Reshaping a minibinder against a DUF1398 family protein

The target is a DUF1398 family protein from Enterobacteriaceae, and the sequence shown may be just one domain of it.

Target sequence: MEFNEMIHGLFQQVRSKSNFFRFLTDLKHNNVSYYIYFVATGNVKIVTKADTYISMKSHRGLIKINAHASSGLAQIAAKRHFTGITEFDQYCQELARAGVFKWVVDIEDETRHYWSKDNTLLHTENFIKPT

The binder is a minibinder of 84 residues.

Starting sequence: MDSVFVFFPIPASKEETFEAVKEYVKKKIAPFEVDGKEVTAKKLDFFLDDDDYMIVIEFYNDEDWDLFIKSPIFKELEKMLEEQ

Backbone model:
């Protein structure tokens, strides 16, 4: 199986919080350093430790993004999703209303950073490991 | 009430695609007409963010966004972005 096809498969299979740590483990085993999720398109840029990258196009519909960015709304959107209140689609919609342009998942640091279009850091979180 | 935007990342390795899309957007989106209604983009931004060119289109309101997403201009834009 080609590396690009395998990475695409991993992203297509991730569905919920319960699958997320297996997903991170698989990405780490495949030398992924971080990935970027672009909120308007659902496109993903995946960067390896060898400084190569894969661009994954999404067939998701476009989401308009509020031109006014809000750290408070971004934090609320993330909290609602990772405590199980919203599914992934609603999470993306709430982030878009918060003015989130992209989020960056760092595989090694196990962090997620949420950014506005003007490169303002709106929210940061560490992954909560299952017990 | 608030203005809204969308953006399209294009890998920096595809500069020809970026230039073609940029020129298309500049020509077609200020202004355009759908069903007799004129729509003008509030702002167009073109910049490099890390290794991705960004094309950003801001609309004054949700109605202008809805007209854009249904327009033949958006359909052509999608086609141009798929040809990379």

The site on the target combines strands, which supply Phe38, Lys45, Phe101 and Lys102, with loops, which supply Lys57, Lys117 and the stretch from Leu62 to His68. At the start, the binder's first strand and the loop before it lie along that stretch, with backbone hydrogen bonds to the target's Ile65 and Ala67. Binder aspartates pair with target lysines, and the binder's second and third helices meet the target's Leu62.

Every structure here, and every verdict on whether binding rises, falls or holds, is computed rather than measured. Each step changes the binder and is compared with the parent, the best design up to that point.

Is glutamate in place of Asp66 something I'd regret ordering, binding-wise?

Prediction: No, binding improves. Asp66, in the binder's second helix, has no lasting contact with the target, while glutamate just reaches the target's Lys64. The extra methylene may bring the negative charge nearer the lysine, and glutamate also tends to suit helices better. This design becomes the parent.

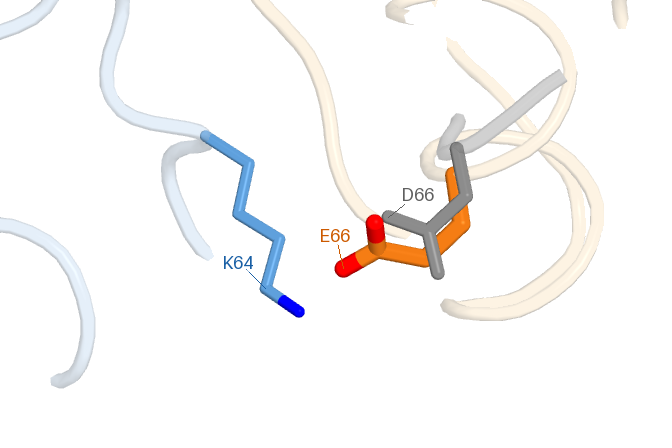
Glutamate in place of Asp66 beside the target's Lys64, with the old side chain gray, the new one orange and target residues blue. The close-ups each come from a single predicted structure, whose polar contacts are dashed; the discussion ignores those that don't recur across predictions.

Assume asparagine in place of Asp50, serine in place of Glu58, isoleucine in place of Phe74 and glutamine in place of Leu81 were introduced together. Would binding drop?

Prediction: Yes, sharply. In the parent, Asp50 forms a salt bridge from a loop to the target's Lys45, and Glu58, in the fifth strand, grazes the target's Ala67. In the third helix, Phe74 rests against the target's Leu62 and Leu81 makes a backbone hydrogen bond to its Lys57. The variant cannot be placed reliably on the target. Losing a charge pair and hydrophobic bulk could both matter, but no single change can be blamed. The parent stays.

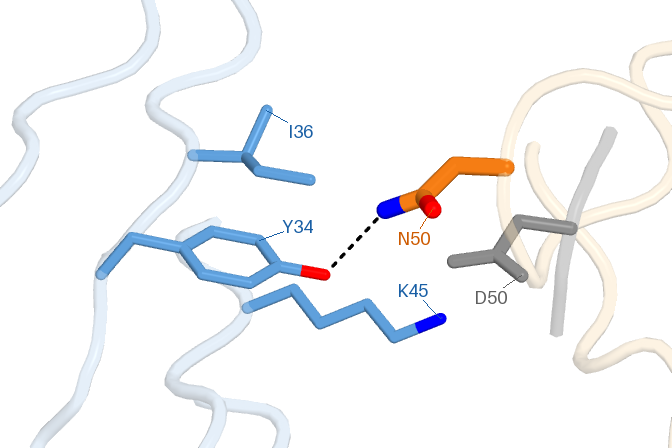
Asparagine in place of Asp50, with the target's Tyr34, Ile36 and Lys45.

What do aspartate in place of Ser3 and proline in place of Asp62 do to the interaction?

Prediction: They loosen it greatly. Ser3, in the opening loop, shares a backbone hydrogen bond with the target's Ala67, and Asp62, in the second helix, forms a salt bridge with the target's Lys64. No trustworthy arrangement emerges for the variant. Proline removes that charge and may disturb the helix, though the aspartate could contribute too. Neither is kept.

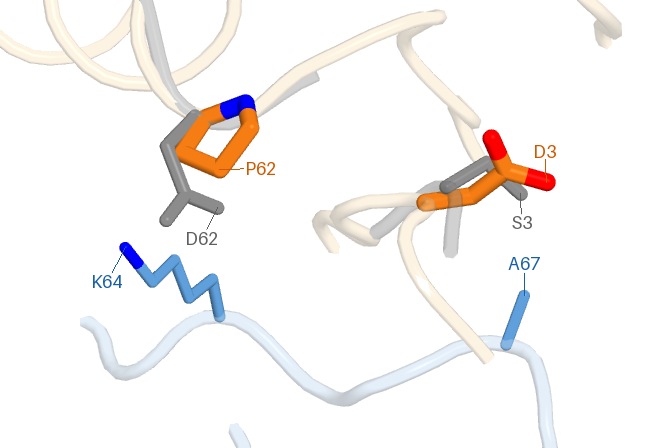
Aspartate in place of Ser3 and proline in place of Asp62, laid onto the earlier design's pose near the target's Lys64 and Ala67.

Would I regret ordering arginine in place of Phe7?

Prediction: Probably; binding gets much worse. Phe7, in the first strand, lies against the target's Phe38, Ala40, Ile65 and Phe101. With arginine, the binder's position becomes uncertain. A long, charged side chain is likely a poor match for this nonpolar patch, with the target's positive Lys117 nearby. The parent is unchanged.

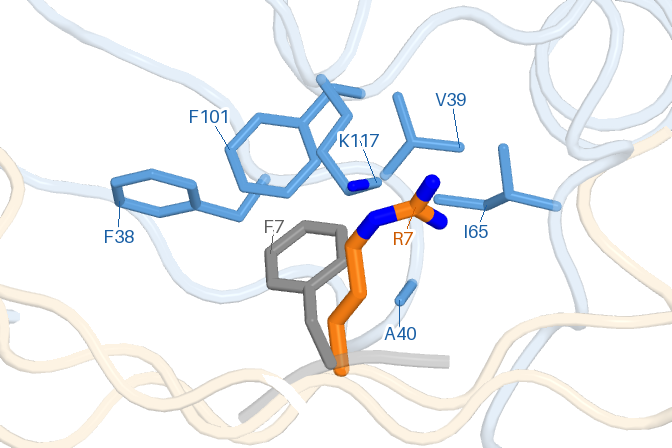
Arginine in place of Phe7, laid onto the earlier design's pose among the target's Phe38, Val39, Ala40, Ile65, Phe101 and Lys117.

Suppose phenylalanine in place of Trp65 and valine in place of Ile69 were introduced. Is binding expected to drop?

Prediction: No, it rises. Both positions are in the second helix. Trp65 touches the target's Leu62 and Lys64, whereas phenylalanine here keeps only Lys64, and valine merely brushes the Leu62 that Ile69 leaned on. Elsewhere, the binder's Val4 gains contact with the target's Ile65, and the binder's Asp62 trades its salt bridge to Lys64 for simple contact. Smaller hydrophobic side chains may let the binder settle more comfortably, but their separate effects are unknown. Both are carried forward.

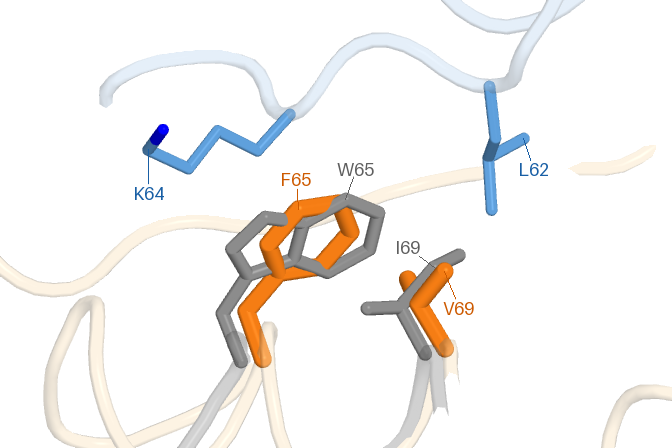
Phenylalanine in place of Trp65 and valine in place of Ile69, with the target's Leu62 and Lys64.

What does proline in place of Ser3 do to the interaction?

Prediction: It loosens it greatly. Proline preserves the backbone hydrogen bond to the target's Ala67, and the binder's Asp2 even gains contact and a hydrogen bond with the target's His68. These contacts do not explain the loss. The parent keeps serine.

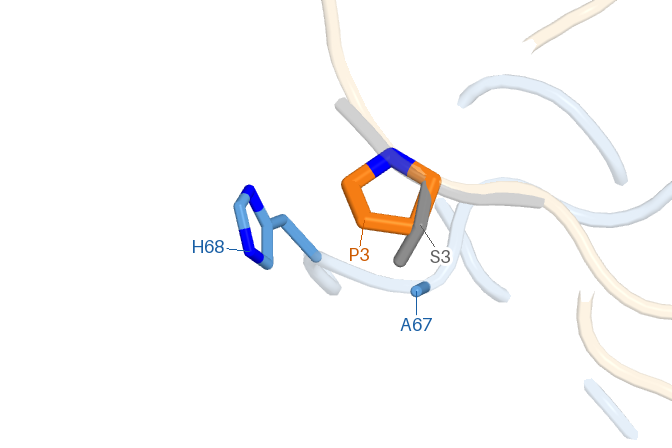
Proline in place of Ser3, with the target's Ala67 and His68.

Is leucine in place of Phe74 an order I'd regret?

Prediction: Probably; binding gets worse. Both side chains reach the target's Leu62 from the third helix, so no partner is lost. The broader aromatic ring may cover that leucine better or give the binder's own core more support. Phe74 stays.

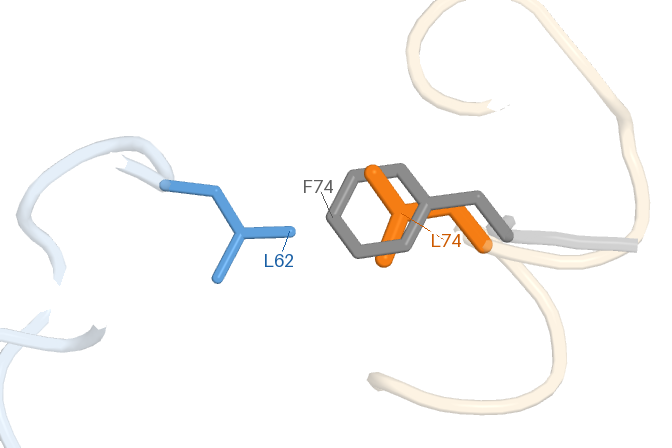
Leucine in place of Phe74, beside the target's Leu62.

Assume phenylalanine in place of Asp2 were introduced. Would binding fall?

Prediction: Yes, it falls. Asp2, in the opening loop, sits against the target's Asn66. Phenylalanine finds no stable partner, and the binder's Val4 loses touch with the target's Ile65. This polar edge of the site seems to suit a small polar residue better than a large oily ring. The change is dropped.

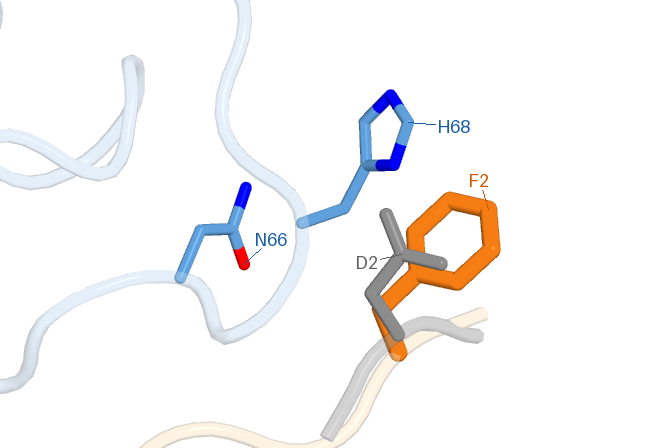
Phenylalanine in place of Asp2, with the target's Asn66 and His68.

What happens to the interaction with isoleucine in place of Phe5, glutamate in place of Asp62, lysine in place of Phe65 and lysine in place of Leu81?

Prediction: It loosens greatly. The parent's Phe5, in the first strand, makes a backbone hydrogen bond with the target's Ile65 and nestles among Ile65, Asn66, Ala67, Phe101 and Lys117. The binder's Asp62 and Phe65 touch the target's Lys64, and its Leu81 bonds through the backbone to Lys57. The variant has no dependable placement. It loses a well-surrounded ring and puts positive charges near target lysines, either of which might hurt. None of these changes is kept.

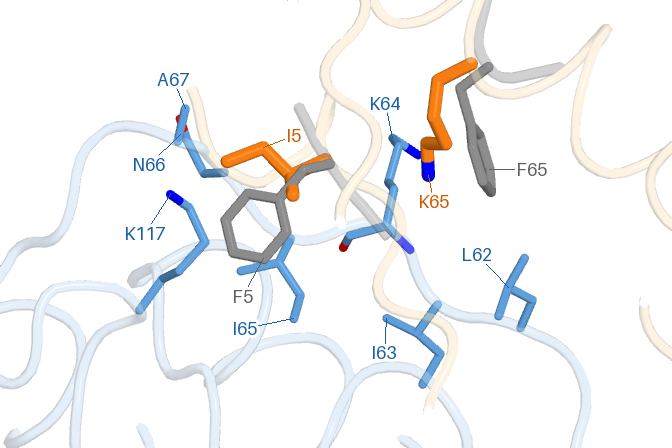
Isoleucine in place of Phe5 and lysine in place of Phe65, laid onto the earlier design's pose with the target's Leu62 through Ala67 and Lys117.

Would I regret ordering valine in place of Phe5, phenylalanine in place of Met54, lysine in place of Val69 and glutamate in place of Leu81?

Prediction: Probably; binding gets much worse. Besides the Phe5 and Leu81 contacts just described, the parent has Met54, in the fifth strand, against the target's Phe38 and Phe101, and Val69 at the fringe of the target's Leu62. How the variant sits is unclear. Valine may underfill the space Phe5 occupies, and a rigid ring may crowd that of methionine, but the effects cannot be separated. The parent stands.

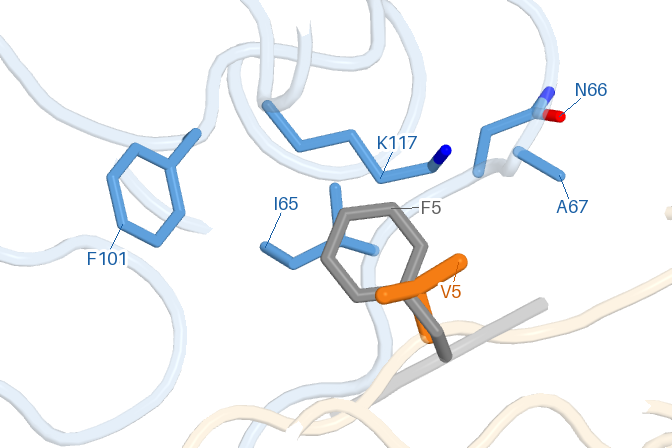
Valine in place of Phe5, with the target's Ile65, Asn66, Ala67, Phe101 and Lys117.

Suppose leucine in place of Lys14 were introduced. Is binding expected to drop?

Prediction: Yes, it drops. Lys14, in a binder loop, lies close to the like charge of the target's Lys57. Leucine removes that pairing but makes no lasting contact of its own. The contacts do not account for the decline, though a hydrophobic residue may sit poorly in this loop. Leucine is not kept.

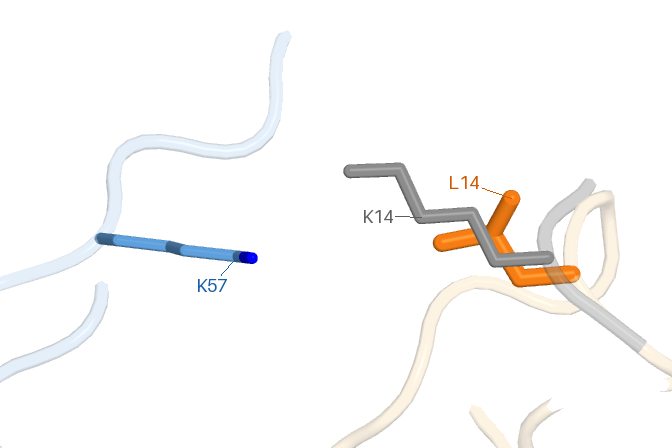
Leucine in place of Lys14, near the target's Lys57.

What does serine in place of Phe7 do to the interaction?

Prediction: It tightens it. Serine keeps contact with the target's Phe101 but gives up Phe38, Ala40 and Ile65. The binder's Phe8 now reaches the target's Thr41, while its Val6 leaves Lys64. The ring may have been a tight fit, so that a small side chain lets the strand seat better despite touching less. This design becomes the parent.

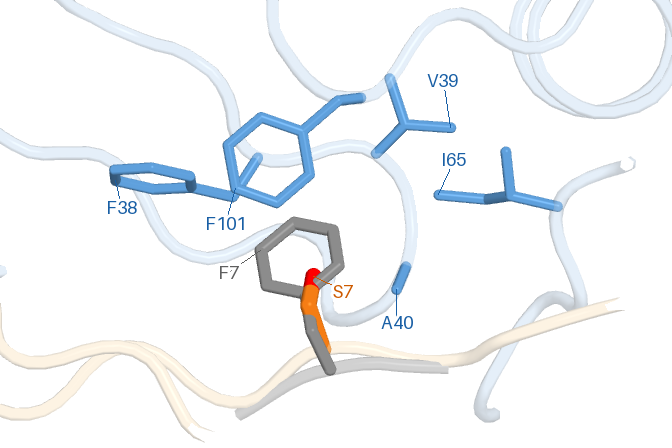
Serine in place of Phe7, with the target's Phe38, Val39, Ala40, Ile65 and Phe101.

Is leucine in place of Ser7 something I'd regret ordering?

Prediction: Probably; binding gets worse. Leucine touches the target's Phe101 just as serine does. The binder's Asp50 gains a backbone hydrogen bond to the target's Lys45, but its Met54 loses Phe101, perhaps nudged away by the added bulk. Taken with phenylalanine and arginine, this suggests that small size counts for more here than hydrophobicity. Ser7 stays.

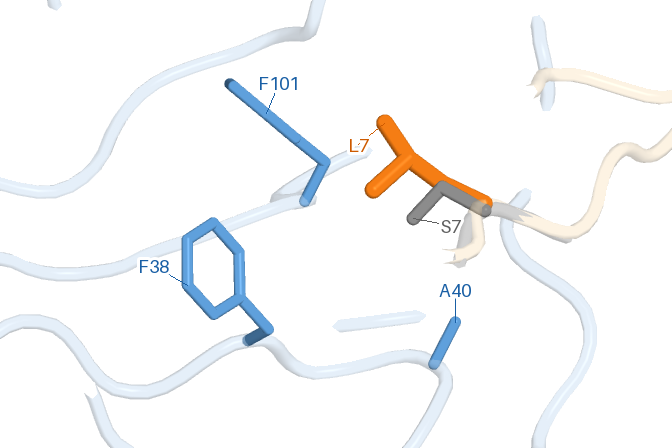
Leucine in place of Ser7, with the target's Phe38, Ala40 and Phe101.

Assume asparagine in place of Phe5 were introduced. Would binding drop?

Prediction: Yes, steeply. The backbone hydrogen bond to the target's Ile65 survives, but the ring's contacts with Ile65, Asn66, Ala67, Phe101 and Lys117 all vanish. The binder's Val6 picks up the target's Lys64, Val56 picks up Phe101, and Asp45 forms a salt bridge with Lys117, yet these do not compensate. With this change isolated, the ring itself appears to be an anchor. Phe5 is retained.

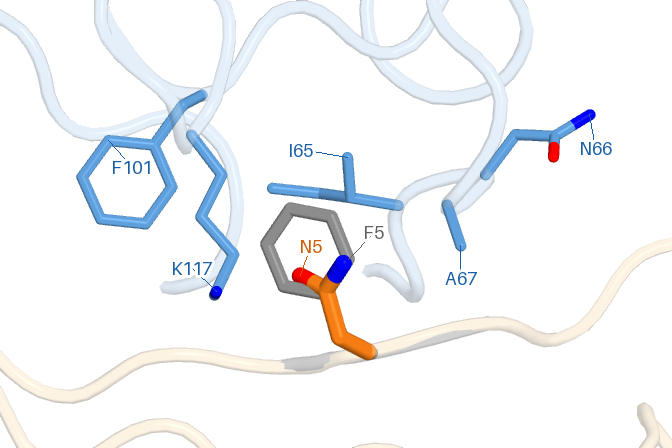
Asparagine in place of Phe5, with the target's Ile65, Asn66, Ala67, Phe101 and Lys117.

How does leucine in place of Pro9 affect the interaction?

Prediction: It loosens it. Either residue meets the target's Phe38 from the first strand, so the contacts offer no explanation. Proline's compact ring and restricted backbone may hold this part of the strand in a useful shape. The parent keeps Pro9.

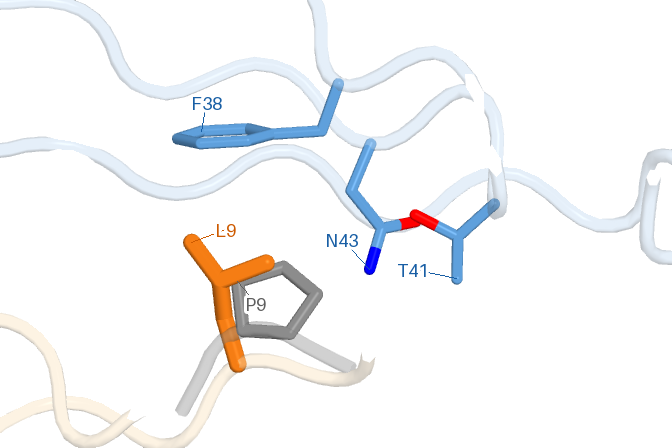
Leucine in place of Pro9, with the target's Phe38, Thr41 and Asn43.

Would I regret ordering proline in place of Ser3, histidine in place of Lys14, asparagine in place of Lys28 and methionine in place of Gln84?

Prediction: No, binding improves. Proline keeps the backbone bond to the target's Ala67, and the binder's Asp2 again gains contact and a hydrogen bond with His68. His14 has no steady partner but removes the like charge near the target's Lys57. Position 28, in the first helix, has no stable target contact before or after. At the binder's tail, Gln84 only skims Lys57, whereas Met84 makes a backbone hydrogen bond to it, as Glu82 now does too.

Less positive charge and a better-seated tail may help, but no one change can take the credit. Proline alone fared much worse in an earlier parent, so its effect seems to depend on context. All four changes are carried forward.

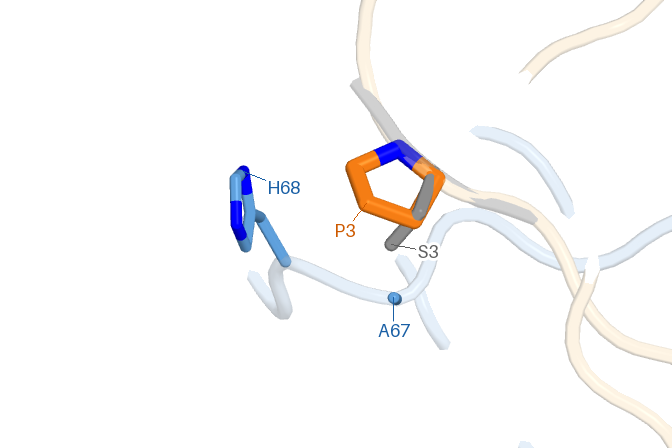
Proline in place of Ser3, with the target's Ala67 and His68.

Suppose glutamine in place of Phe5 were introduced. Is binding expected to fall?

Prediction: Yes, it falls. Glutamine keeps the backbone bond to the target's Ile65, but of the ring's other contacts only Ala67 remains. The binder's Asp45 gains a salt bridge to the target's Lys117, and its Asp49 a hydrogen bond to Asn119. Meanwhile Val4, Pro9 and Asp50 lose their links to the target's Ile65, Asn43 and Tyr34, respectively. Again a polar amide seems unable to stand in for the ring, and Phe5 stays.

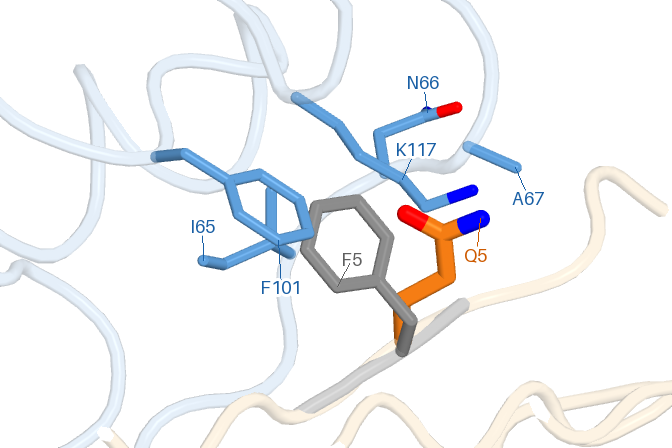
Glutamine in place of Phe5, with the target's Ile65, Asn66, Ala67, Phe101 and Lys117.

What does serine in place of Pro3 do to the interaction?

Prediction: Nothing notable; the interaction holds. The backbone bond to the target's Ala67 persists, while the binder's Asp2 loses its contact and hydrogen bond with His68. This suggests that neither the proline nor the His68 link drove the gain from the four combined changes. The parent stays, with Pro3.

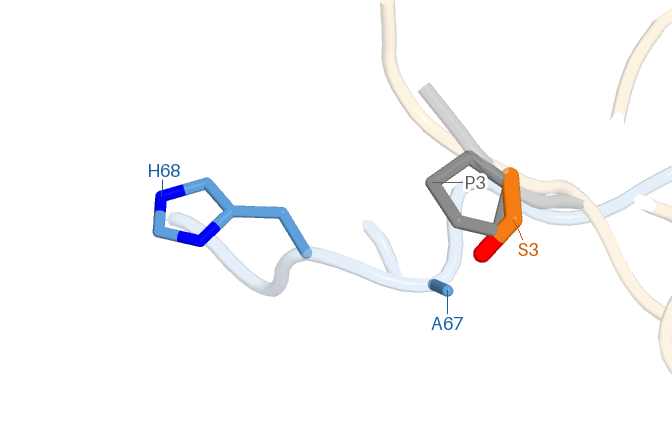
Serine in place of Pro3, with the target's Ala67 and His68.

The best design overall is this parent, predicted to bind far better than the starting design, with a confidently modelled interface. It differs from the start by Pro3, Ser7, His14, Asn28, Phe65, Glu66, Val69 and Met84.

Final sequence: MDPVFVSFPIPASHEETFEAVKEYVKKNIAPFEVDGKEVTAKKLDFFLDDDDYMIVIEFYNDEDFELFVKSPIFKELEKMLEEM

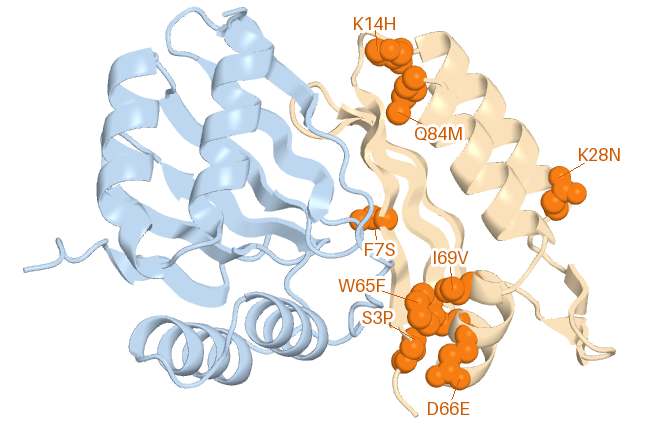
The whole final complex, with the target pale blue, the binder pale orange and the side chains that differ from the start as orange spheres.

What does this target want from a binder? The predictions favor a strand and adjoining loop that pair through the backbone with the target's Ile65 and Ala67, anchored by phenylalanine at binder position 5. Along the same stretch they favor aspartate at 2, a small residue such as serine at 7 and proline at 9, while serine and proline serve about equally at 3 in the final design. Around the target's Leu62 and Lys64, they favor phenylalanine at binder position 74, phenylalanine at 65 together with valine at 69, and glutamate at 66.

The modelled interface also has the binder's Met54 against the target's Phe38 and Phe101, its Asp49 paired with Lys102, its Asp50 and Asp52 paired with Lys45, and its tail hydrogen-bonded to Lys57, though none of these was tested alone. The predictions argue against polar amides at binder position 5, bulky or positive side chains at 7, phenylalanine at 2, and leucine at 9, 14 or 74. They also caution against judging a change by its contacts alone, since Ser7 touches less of the target than Phe7 and is predicted to give better binding.